Paired mutations in an antibody Fv against a DUF4178 protein

The target was a DUF4178 domain-containing protein from Alteromonadales.

Target sequence: MEELEINGVVPELSGRELKQLIVQEFWYEGVCEEEANVVYLNVGNTWYRLYFDCGIVFWRHDITDFENEHIIKFDETSYKFRDLGNELNIAGSQIISCETEAIENGSKVTFSLNGRSGIVFKCIGDDTSWET

Starting Fv, with each chain numbered sequentially: VH: QVQLQQSDAELVKPGASVKISCKASGYKFKKNEMHWVKQKPEQGLEWIGYIDLVLGLTKYNEKFKGKATLTADKSSSTAYMQLNSLTSEDSAVYFCKMYPLNYWGQGTTLTVSS VL: DIVMTQSQKFMSTSLGNRVSVTCKASQNIGNQLAWFQQKPGQSPKTLIYSAKYRQSGVPDRFTGSGSGTDFTLTINNVQSEDLAEYFCQQSYDYPYTFGGGTKLEIK

A model of the two together, with the target as the first chain:
Amino acid sequence: MEELEINGVVPELSGRELKQLIVQEFWYEGVCEEEANVVYLNVGNTWYRLYFDCGIVFWRHDITDFENEHIIKFDETSYKFRDLGNELNIAGSQIISCETEAIENGSKVTFSLNGRSGIVFKCIGDDTSWET
Amino acid sequence: QVQLQQSDAELVKPGASVKISCKASGYKFKKNEMHWVKQKPEQGLEWIGYIDLVLGLTKYNEKFKGKATLTADKSSSTAYMQLNSLTSEDSAVYFCKMYPLNYWGQGTTLTVSS
Amino acid sequence: DIVMTQSQKFMSTSLGNRVSVTCKASQNIGNQLAWFQQKPGQSPKTLIYSAKYRQSGVPDRFTGSGSGTDFTLTINNVQSEDLAEYFCQQSYDYPYTFGGGTKLEIK
């Protein structure tokens, strides 16, 4: 089993409402190279960033207002934002658990949601993705 | 290979402002953080804050809020730290540091004249 | 703020010996600790990240150990070029604080 490396304070999410879930995609020369470059979550009116880099799972809470146009107006040719909470009809769900695990050549973070499909974010090598 | 090149040493008067640069080369930015560190000989190392080079998101050590302002120019791969209302307590060597890649700049010496 | 304590400000040793530099965190920080080496007039150099992993290009005589609150940097077979100041830093929570440093000298 590979060793799990985490940077930042892992938030206490169990039992709380997932109000919004947005992913930032990374695009290079017209190709989406990372489907889950950065994950943004709103839980309890607090925004968190979750991302994978250099074999490390990062948790950050450095966003005060994600809906601020300055953040969203970033360069659209390389970075695209998707409201997965709305697209997958999981916004508003209660989080049962959020588990981080080492996997072969990477890491994954699994959100289990009450009464709905959960979502898994993973990084294998340099590739990031999500699945339901 | 990643290299961080900081701007030259500064000698300034109290009350002035200074802007220190840190240019990264040898790496394509995706989601790296540029951290800034203050070092005084007798007080050791202090973390000032970081800037996310993609979105410009910042996090500051509360001690440095109002003193330091972090910005970045993504097109030139350069991070900046502005220090305002300088006093002799701001005389130090300032380093930029890329995270998680763990590369350090060479340091910029700031001397605030008495 | 998380306080990082390096209780020994100075340490003396002889060439070829083993020396251990300690760092204590005021709360559990998991493995989110790095060790740096700084020689006079130079920028710090990263030796160890995530408590135990050597940065590329660092000799294997440098090893990191510990987790939670107690961490150790061990230098085996001390060489003359190892004479420096050593700092720990936590990256668990803001602000990312440093230890006070430990200067290594040869008797």
């Amino acid at each position: 089993m590979e060793e799990l490396e985490i940077n930042g304070v892992v938030p206490e999410l169990s039992g709380r409402e997932l109000k919004q879930l947005i992913v930032q995609e990374f695009w290079y020369e017209g190709v989406c190279e990372e489907e889950a470059n950065v994950v943004y979550l709103n839980v309890g009116n607090t925004w968190y960033r979750l991302y994978f880099d250099c074999g490390i799972v990062f948790w950050r809470h450095d966003i005060t207002d994600f809906e601020n146009e300055h953040i969203i107006k970033f360069d659209e040719t390389s970075y695209k934002f998707r409201d997965l909470g709305n697209e997958l009809n999981i916004a508003g769900s209660q989080i049962i658990s959020c588990e981080t695990e080492a996997i072969e050549n990477g890491s994954k973070v699994t959100f289990s949601l009450n009464g709905r499909s959960g979502i898994v974010f993973k990084c294998i090598g340099d590739d990031t993705s999500w699945e339901t | 290979q990643v290299q961080l090149q900081q701007s030259d040493a500064e000698l300034v008067k109290p009350g002035a402002s200074v802007k220190i640069s840190c240019k990264a080369s040898g790496y394509k930015f995706k989601k790296n953080e540029m951290h800034w560190v203050k070092q005084k000989p007798e007080q050791g190392l202090e973390w000032i804050g970081y800037i996310d080079l993609v979105l410009g998101l910042t996090k500051y050590n509360e001690k440095f809020k109002g003193k330091a302002t972090l910005t970045a120019d993504k097109s030139s791969s350069t991070a900046y730290m502005q220090l305002n209302s300088l006093t002799s307590e701001d005389s130090a060597v300032y380093f930029c540091k890329m995270y998680p890649l763990n590369y350090w700049g060479q340091g910029t010496t700031l001397t605030v004249s008495s | 703020d998380i306080v990082m304590t390096q209780s020994q400000k100075f340490m003396s040793t002889s060439l070829g010996n083993r020396v251990s530099v300690t760092c204590k965190a005021s709360q559990n920080i998991g493995n989110q600790l790095a060790w740096f080496q700084q020689k006079p007039g130079q920028s710090p150099k990263t030796l160890i990240y995530s408590a135990k992993y050597r940065q590329s290009g660092v000799p294997d005589r440098f090893t990191g150990s510990g987790s939670g609150t107690d961490f150790t940097l061990t230098i085996n077979n001390v060489q003359s070029e190892d004479l420096a100041e050593y700092f720990c830093q936590q990256s668990y929570d803001y602000p990312y604080t440093f230890g006070g440093g430990t200067k290594l000298e040869i008797k």

Every structure and outcome here was predicted, and none was measured.

As long as VH Asp52Gly and VL Tyr96Ile were included, the binder was predicted to underperform the starting design, which remained the baseline. VH Asp52 in CDR-H2 had only grazed target Arg49, and VL Tyr96 in CDR-L3 had grazed target Asn7 and Arg60. The mutant could not be placed reliably on the target, which such light contacts did not explain.

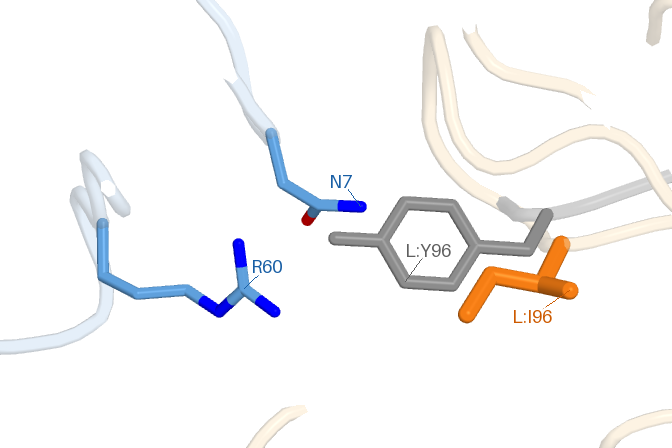
VL Tyr96Ile, with the old side chain in gray, the new one in orange, and target Asn7 and Arg60 in blue. Each close-up shows one of several predicted models, with close polar atoms joined by dashes; the text goes by what most predictions agree on, which may be fewer bonds.

VH Phe29Ser and VH Tyr99Lys together had a neutral influence on predicted binding and were not kept. Position 29 gave up only a faint contact with target Tyr79. In CDR-H3, Tyr99 had hydrogen-bonded to target Asn7 and rested against target Phe58, whereas lysine put a positive charge near target Arg60. That exchange looked unfavorable, and why it cost so little was unclear.

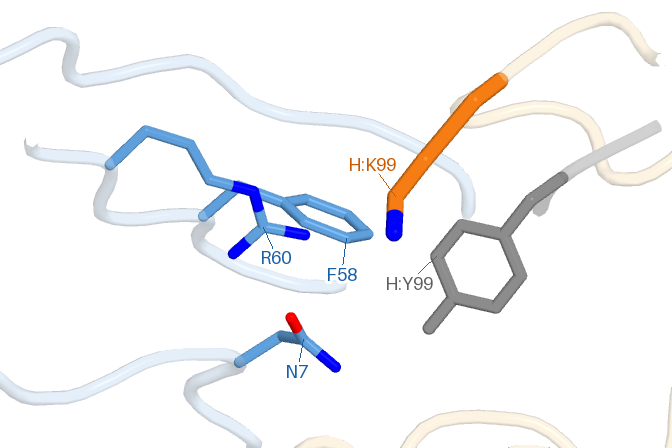
VH Tyr99Lys beside target Asn7, Phe58 and Arg60.

With VL Gln32Asn and VL Tyr96Phe, predicted affinity rose far above the baseline, and both mutations were carried forward. In CDR-L1, Asn32 kept the hydrogen bond to the backbone of target Gly8 and added one to target Asn7, so the shorter amide may have fitted better. VL Phe96 only brushed target Arg60, while VL Tyr92 gained contact with target Gly8. Neither mutation was tested alone, so neither could take the credit.

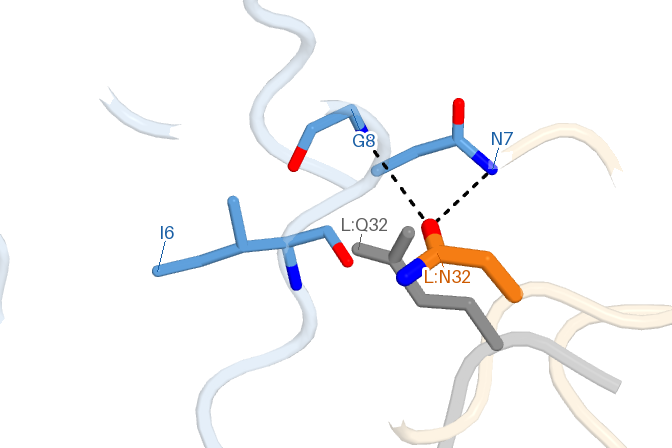
VL Gln32Asn with target Ile6, Asn7 and Gly8.

Carrying VH Leu55Thr and VL Tyr53Arg, the binder was expected to outbind the baseline, and it became the new one. In CDR-L2, Arg53 replaced hydrogen bonds to target Glu3 and Glu5 with a salt bridge to Glu5 and a hydrogen bond to the backbone of target Cys54. VH Leu55 had touched target Tyr40, Phe66, Phe74 and Phe81, but threonine retained only Phe81. The new charge pairing may have outweighed the lost packing.

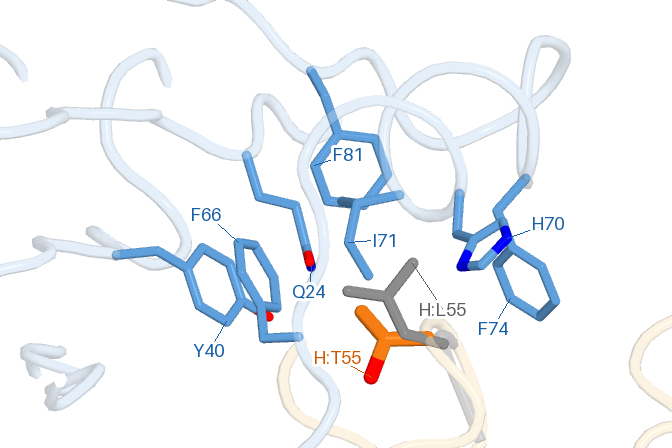
VH Leu55Thr near target Tyr40, Phe66, Phe74 and Phe81.

VL Asn31His and VL Ser91Asn made little difference to modelled binding, so the baseline stood. VL His31 lost a hydrogen bond to target Glu5, while VL Asn91 preserved serine's bond to target Asn7. Nearby, VL Asn32 traded its bonds to the target backbone for one to Asn7, suggesting a polar network able to rearrange.

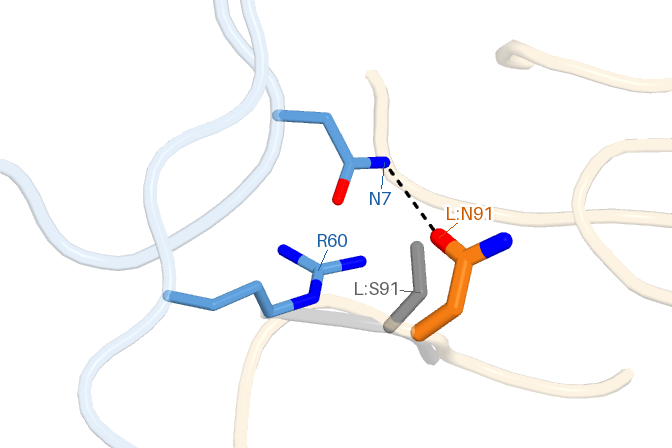
VL Ser91Asn with target Asn7 and Arg60.

The computed affinity of the VL Ser50Arg and VL Tyr94Phe mutant sank far below the baseline. VL Arg50 gained a salt bridge to target Glu5 and packed against target Ile56, but VL Tyr49 lost its own contact with Ile56. VL Phe94 lay against target Arg60 instead of His61. The long arginine may have crowded its neighbor, though the missing tyrosine hydroxyl could also have mattered.

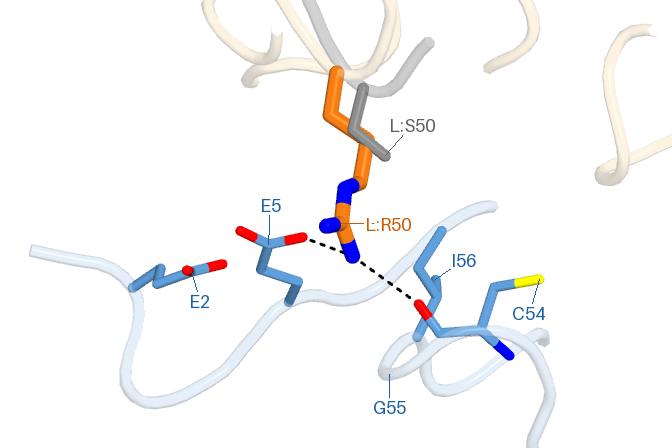
VL Ser50Arg beside target Glu5, Cys54 and Ile56.

With VL Tyr49Pro and VL Ser91Gly included, the binder was predicted to fall far short of the baseline. Proline removed the framework tyrosine's packing against target Ile56, and glycine removed the hydrogen bond to target Asn7. Both residues also have unusual backbone preferences, which might have unsettled the surrounding loops.

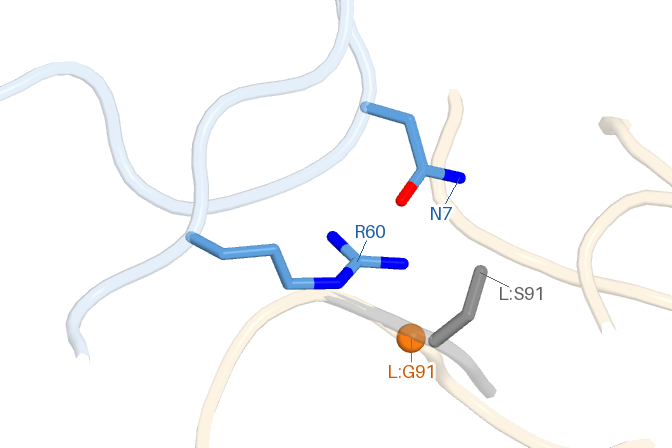
VL Ser91Gly near target Asn7 and Arg60.

VH Lys28Tyr and VH Asn32Tyr within CDR-H1 had a neutral effect on predicted binding and were left out. VH Lys28 had lain against target Phe26 and Tyr28, and VH Asn32 had hydrogen-bonded to target Tyr79. Neither new ring found a stable partner, which suggested that the original contacts were dispensable.

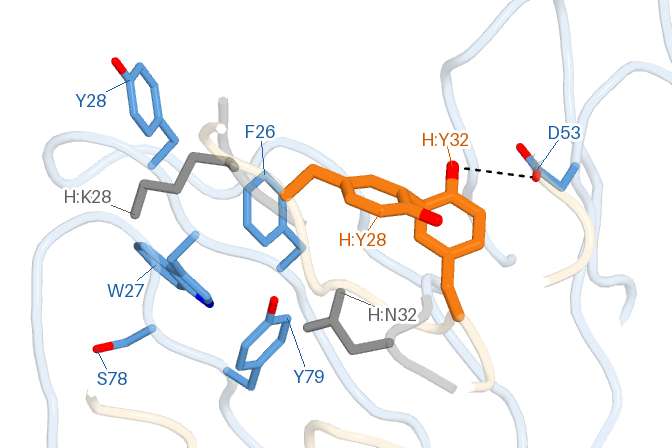
VH Lys28Tyr and VH Asn32Tyr with target Phe26, Tyr28 and Tyr79.

For VH Tyr50Lys with VL Phe96Gly, modelled affinity dropped below the baseline. VH Tyr50 had made only glancing contact with target Arg49 and Ile63. Lysine formed a salt bridge to target Asp62 but also approached Arg49, where repulsion may have offset the gain. VL Gly96, meanwhile, had no side chain to replace the ring lying against target Arg60.

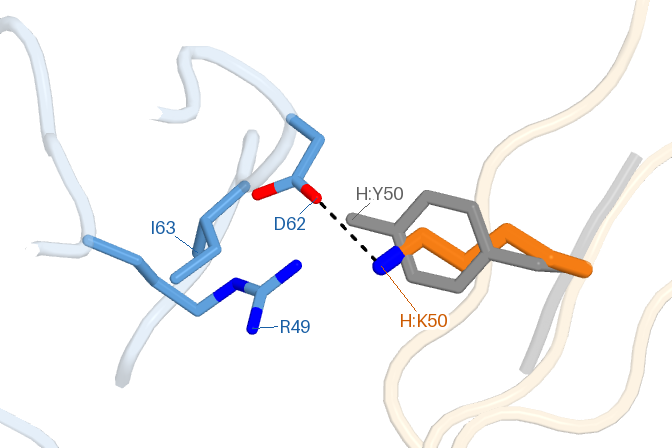
VH Tyr50Lys beside target Arg49, Asp62 and Ile63.

When it carried VL Ser50Arg and VL Phe96Asp, the binder was expected to underperform the baseline by a wide margin. VL Arg50 again engaged target Glu5 and Ile56, while VL Arg53 lost its salt bridge to the former and VL Tyr49 its packing against the latter. This suggested competition for partners already taken. VL Asp96 lost contact with target Arg60 despite their opposite charges, so either mutation could have been responsible.

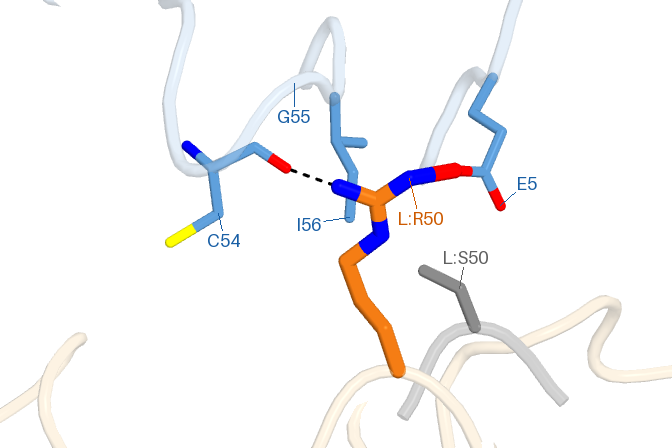
VL Ser50Arg with target Glu5, Cys54, Gly55 and Ile56.

VH Leu57Phe and VH Tyr99Phe together favored predicted binding and gave the new baseline. In CDR-H2, Phe57 kept leucine's contacts with target Ile63 and Phe66 and also reached target Tyr40, plausibly filling that hydrophobic patch better. VH Phe99 stayed against target Phe58 but lost a hydrogen bond to target Arg60. Elsewhere, VH Pro100 gained packing against target Tyr51, and VH Lys30 gained a salt bridge to target Glu33.

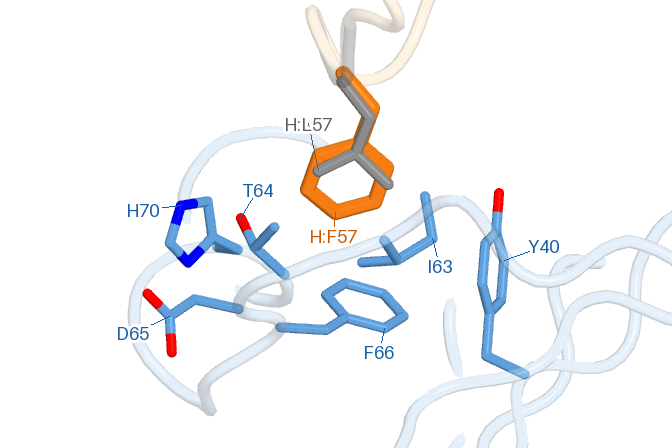
VH Leu57Phe near target Tyr40, Ile63 and Phe66.

The predicted affinity of the VH Phe57Ile and VL Ser91Tyr mutant fell below the baseline. VH Ile57 held on to target Phe66 but lost Tyr40 and Ile63. VL Tyr91 maintained the hydrogen bonds to target Asn7 and Arg60 and added packing against Asn7. Isoleucine's shorter reach seemed the likelier cause, although tyrosine's bulk could not be excluded.

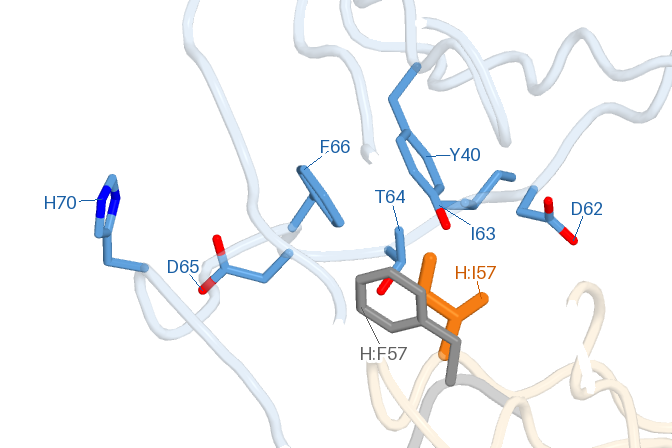
VH Phe57Ile with target Tyr40, Ile63 and Phe66.

As long as VH Gly56Pro and VH Phe57Tyr were present, the binder was predicted to track the baseline closely, and neither was kept. Position 56 made no lasting target contact either way. VH Tyr57 still met target Ile63 and Phe66, and its hydrogen bond to the backbone of target Glu67 perhaps compensated for losing target Tyr40.

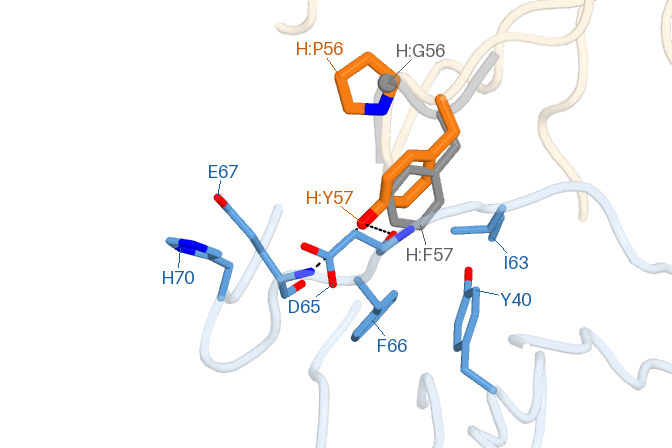
VH Gly56Pro and VH Phe57Tyr beside target Tyr40, Ile63, Phe66 and Glu67.

VL Tyr92Ala and VL Tyr94Gly within CDR-L3 strongly disfavored computed binding. VL Tyr92 had covered target Gly8 and Val9, which alanine scarcely reached. VL Tyr94 had packed against target Arg60 and Asp62 and hydrogen-bonded to the latter, and glycine did none of this. VL Asn32 also lost its bonds to the target backbone, so the rings may have helped seat the light chain.

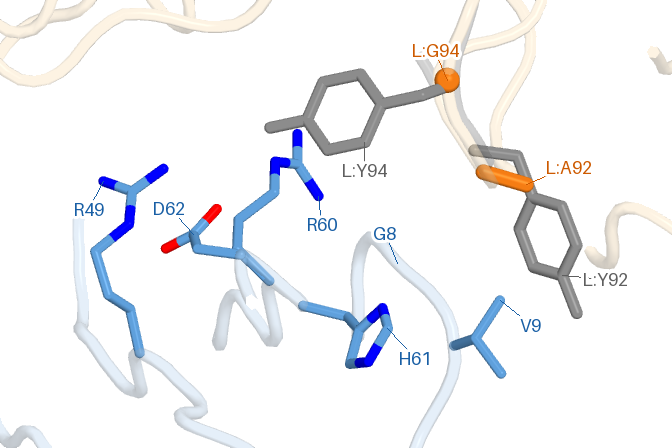
VL Tyr92Ala and VL Tyr94Gly with target Gly8, Val9, Arg60 and Asp62.

With VL Tyr49Phe and VL Asp93Ser, predicted affinity stayed about level with the baseline, which was retained. VL Phe49 met target Ile56 as tyrosine had, suggesting that the hydroxyl was unnecessary. VL Ser93 loosened the contact with target Val9 at no evident cost.

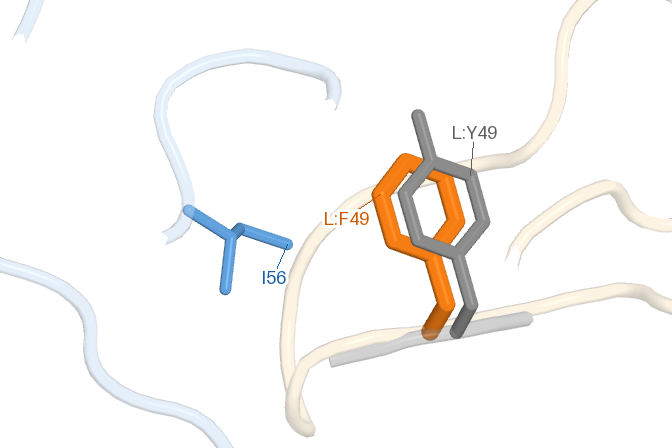
VL Tyr49Phe beside target Ile56.

Given VH Glu33Thr and VL Asn32Tyr, the binder was expected to perform far worse than the baseline. VH Glu33 had formed a salt bridge to target Arg49 and a hydrogen bond to target Tyr51, while VL Asn32 had bonded to the backbone of target Ile6 and Gly8. No dependable binding geometry emerged for the mutant, so lost charge pairing and an oversized ring remained only possible explanations.

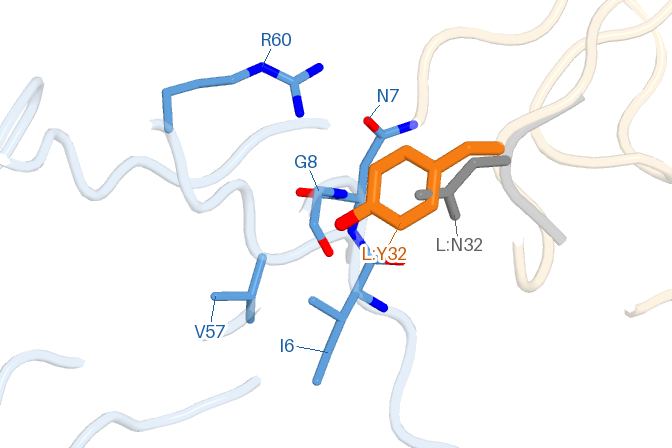
VL Asn32Tyr laid onto the baseline's pose, with target Ile6, Asn7 and Gly8.

The best design overall carried VH Leu55Thr, Leu57Phe and Tyr99Phe together with VL Gln32Asn, Tyr53Arg and Tyr96Phe. It was predicted to bind far better than the start, with a confidently modelled interface.

Final Fv: VH: QVQLQQSDAELVKPGASVKISCKASGYKFKKNEMHWVKQKPEQGLEWIGYIDLVTGFTKYNEKFKGKATLTADKSSSTAYMQLNSLTSEDSAVYFCKMFPLNYWGQGTTLTVSS VL: DIVMTQSQKFMSTSLGNRVSVTCKASQNIGNNLAWFQQKPGQSPKTLIYSAKRRQSGVPDRFTGSGSGTDFTLTINNVQSEDLAEYFCQQSYDYPFTFGGGTKLEIK

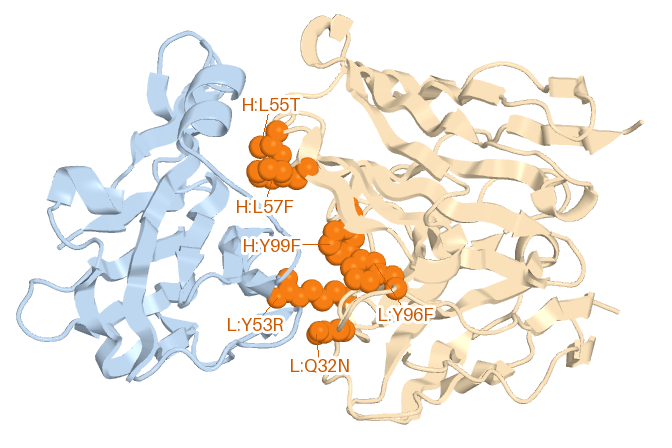
The final complex, with the target in pale blue, the binder in pale orange and the mutated side chains as orange spheres.

Because mutations came in pairs, the preferences of single positions remained inferences. On VL, the predictions favored a short amide at 32 against target residues 6 to 8, a small polar residue at 91 for target Asn7, and arginine at 53 for target Glu5. They also favored aromatic rings at VL 49 for target Ile56, at VL 92 for target Gly8 and Val9, and at VL 94 and 96 around target Arg60.

On VH, they favored phenylalanine or tyrosine at 57 against target Ile63 and Phe66. The best design also had Phe99 against target Phe58, although that position appeared more tolerant, and kept Glu33 facing target Arg49 and Tyr51. VH Lys30 and Lys31 paired with target Glu34 but were never varied.

The mutants to avoid, by these predictions, were those that put arginine at VL 50, stripped rings from VL 49 or CDR-L3, or combined a bulky VL 32 with loss of the VH 33 charge. Every mutant that introduced a glycine also fared worse, and a new salt bridge was no assurance of gain where it came with a nearby like charge or cost a neighbor its contact.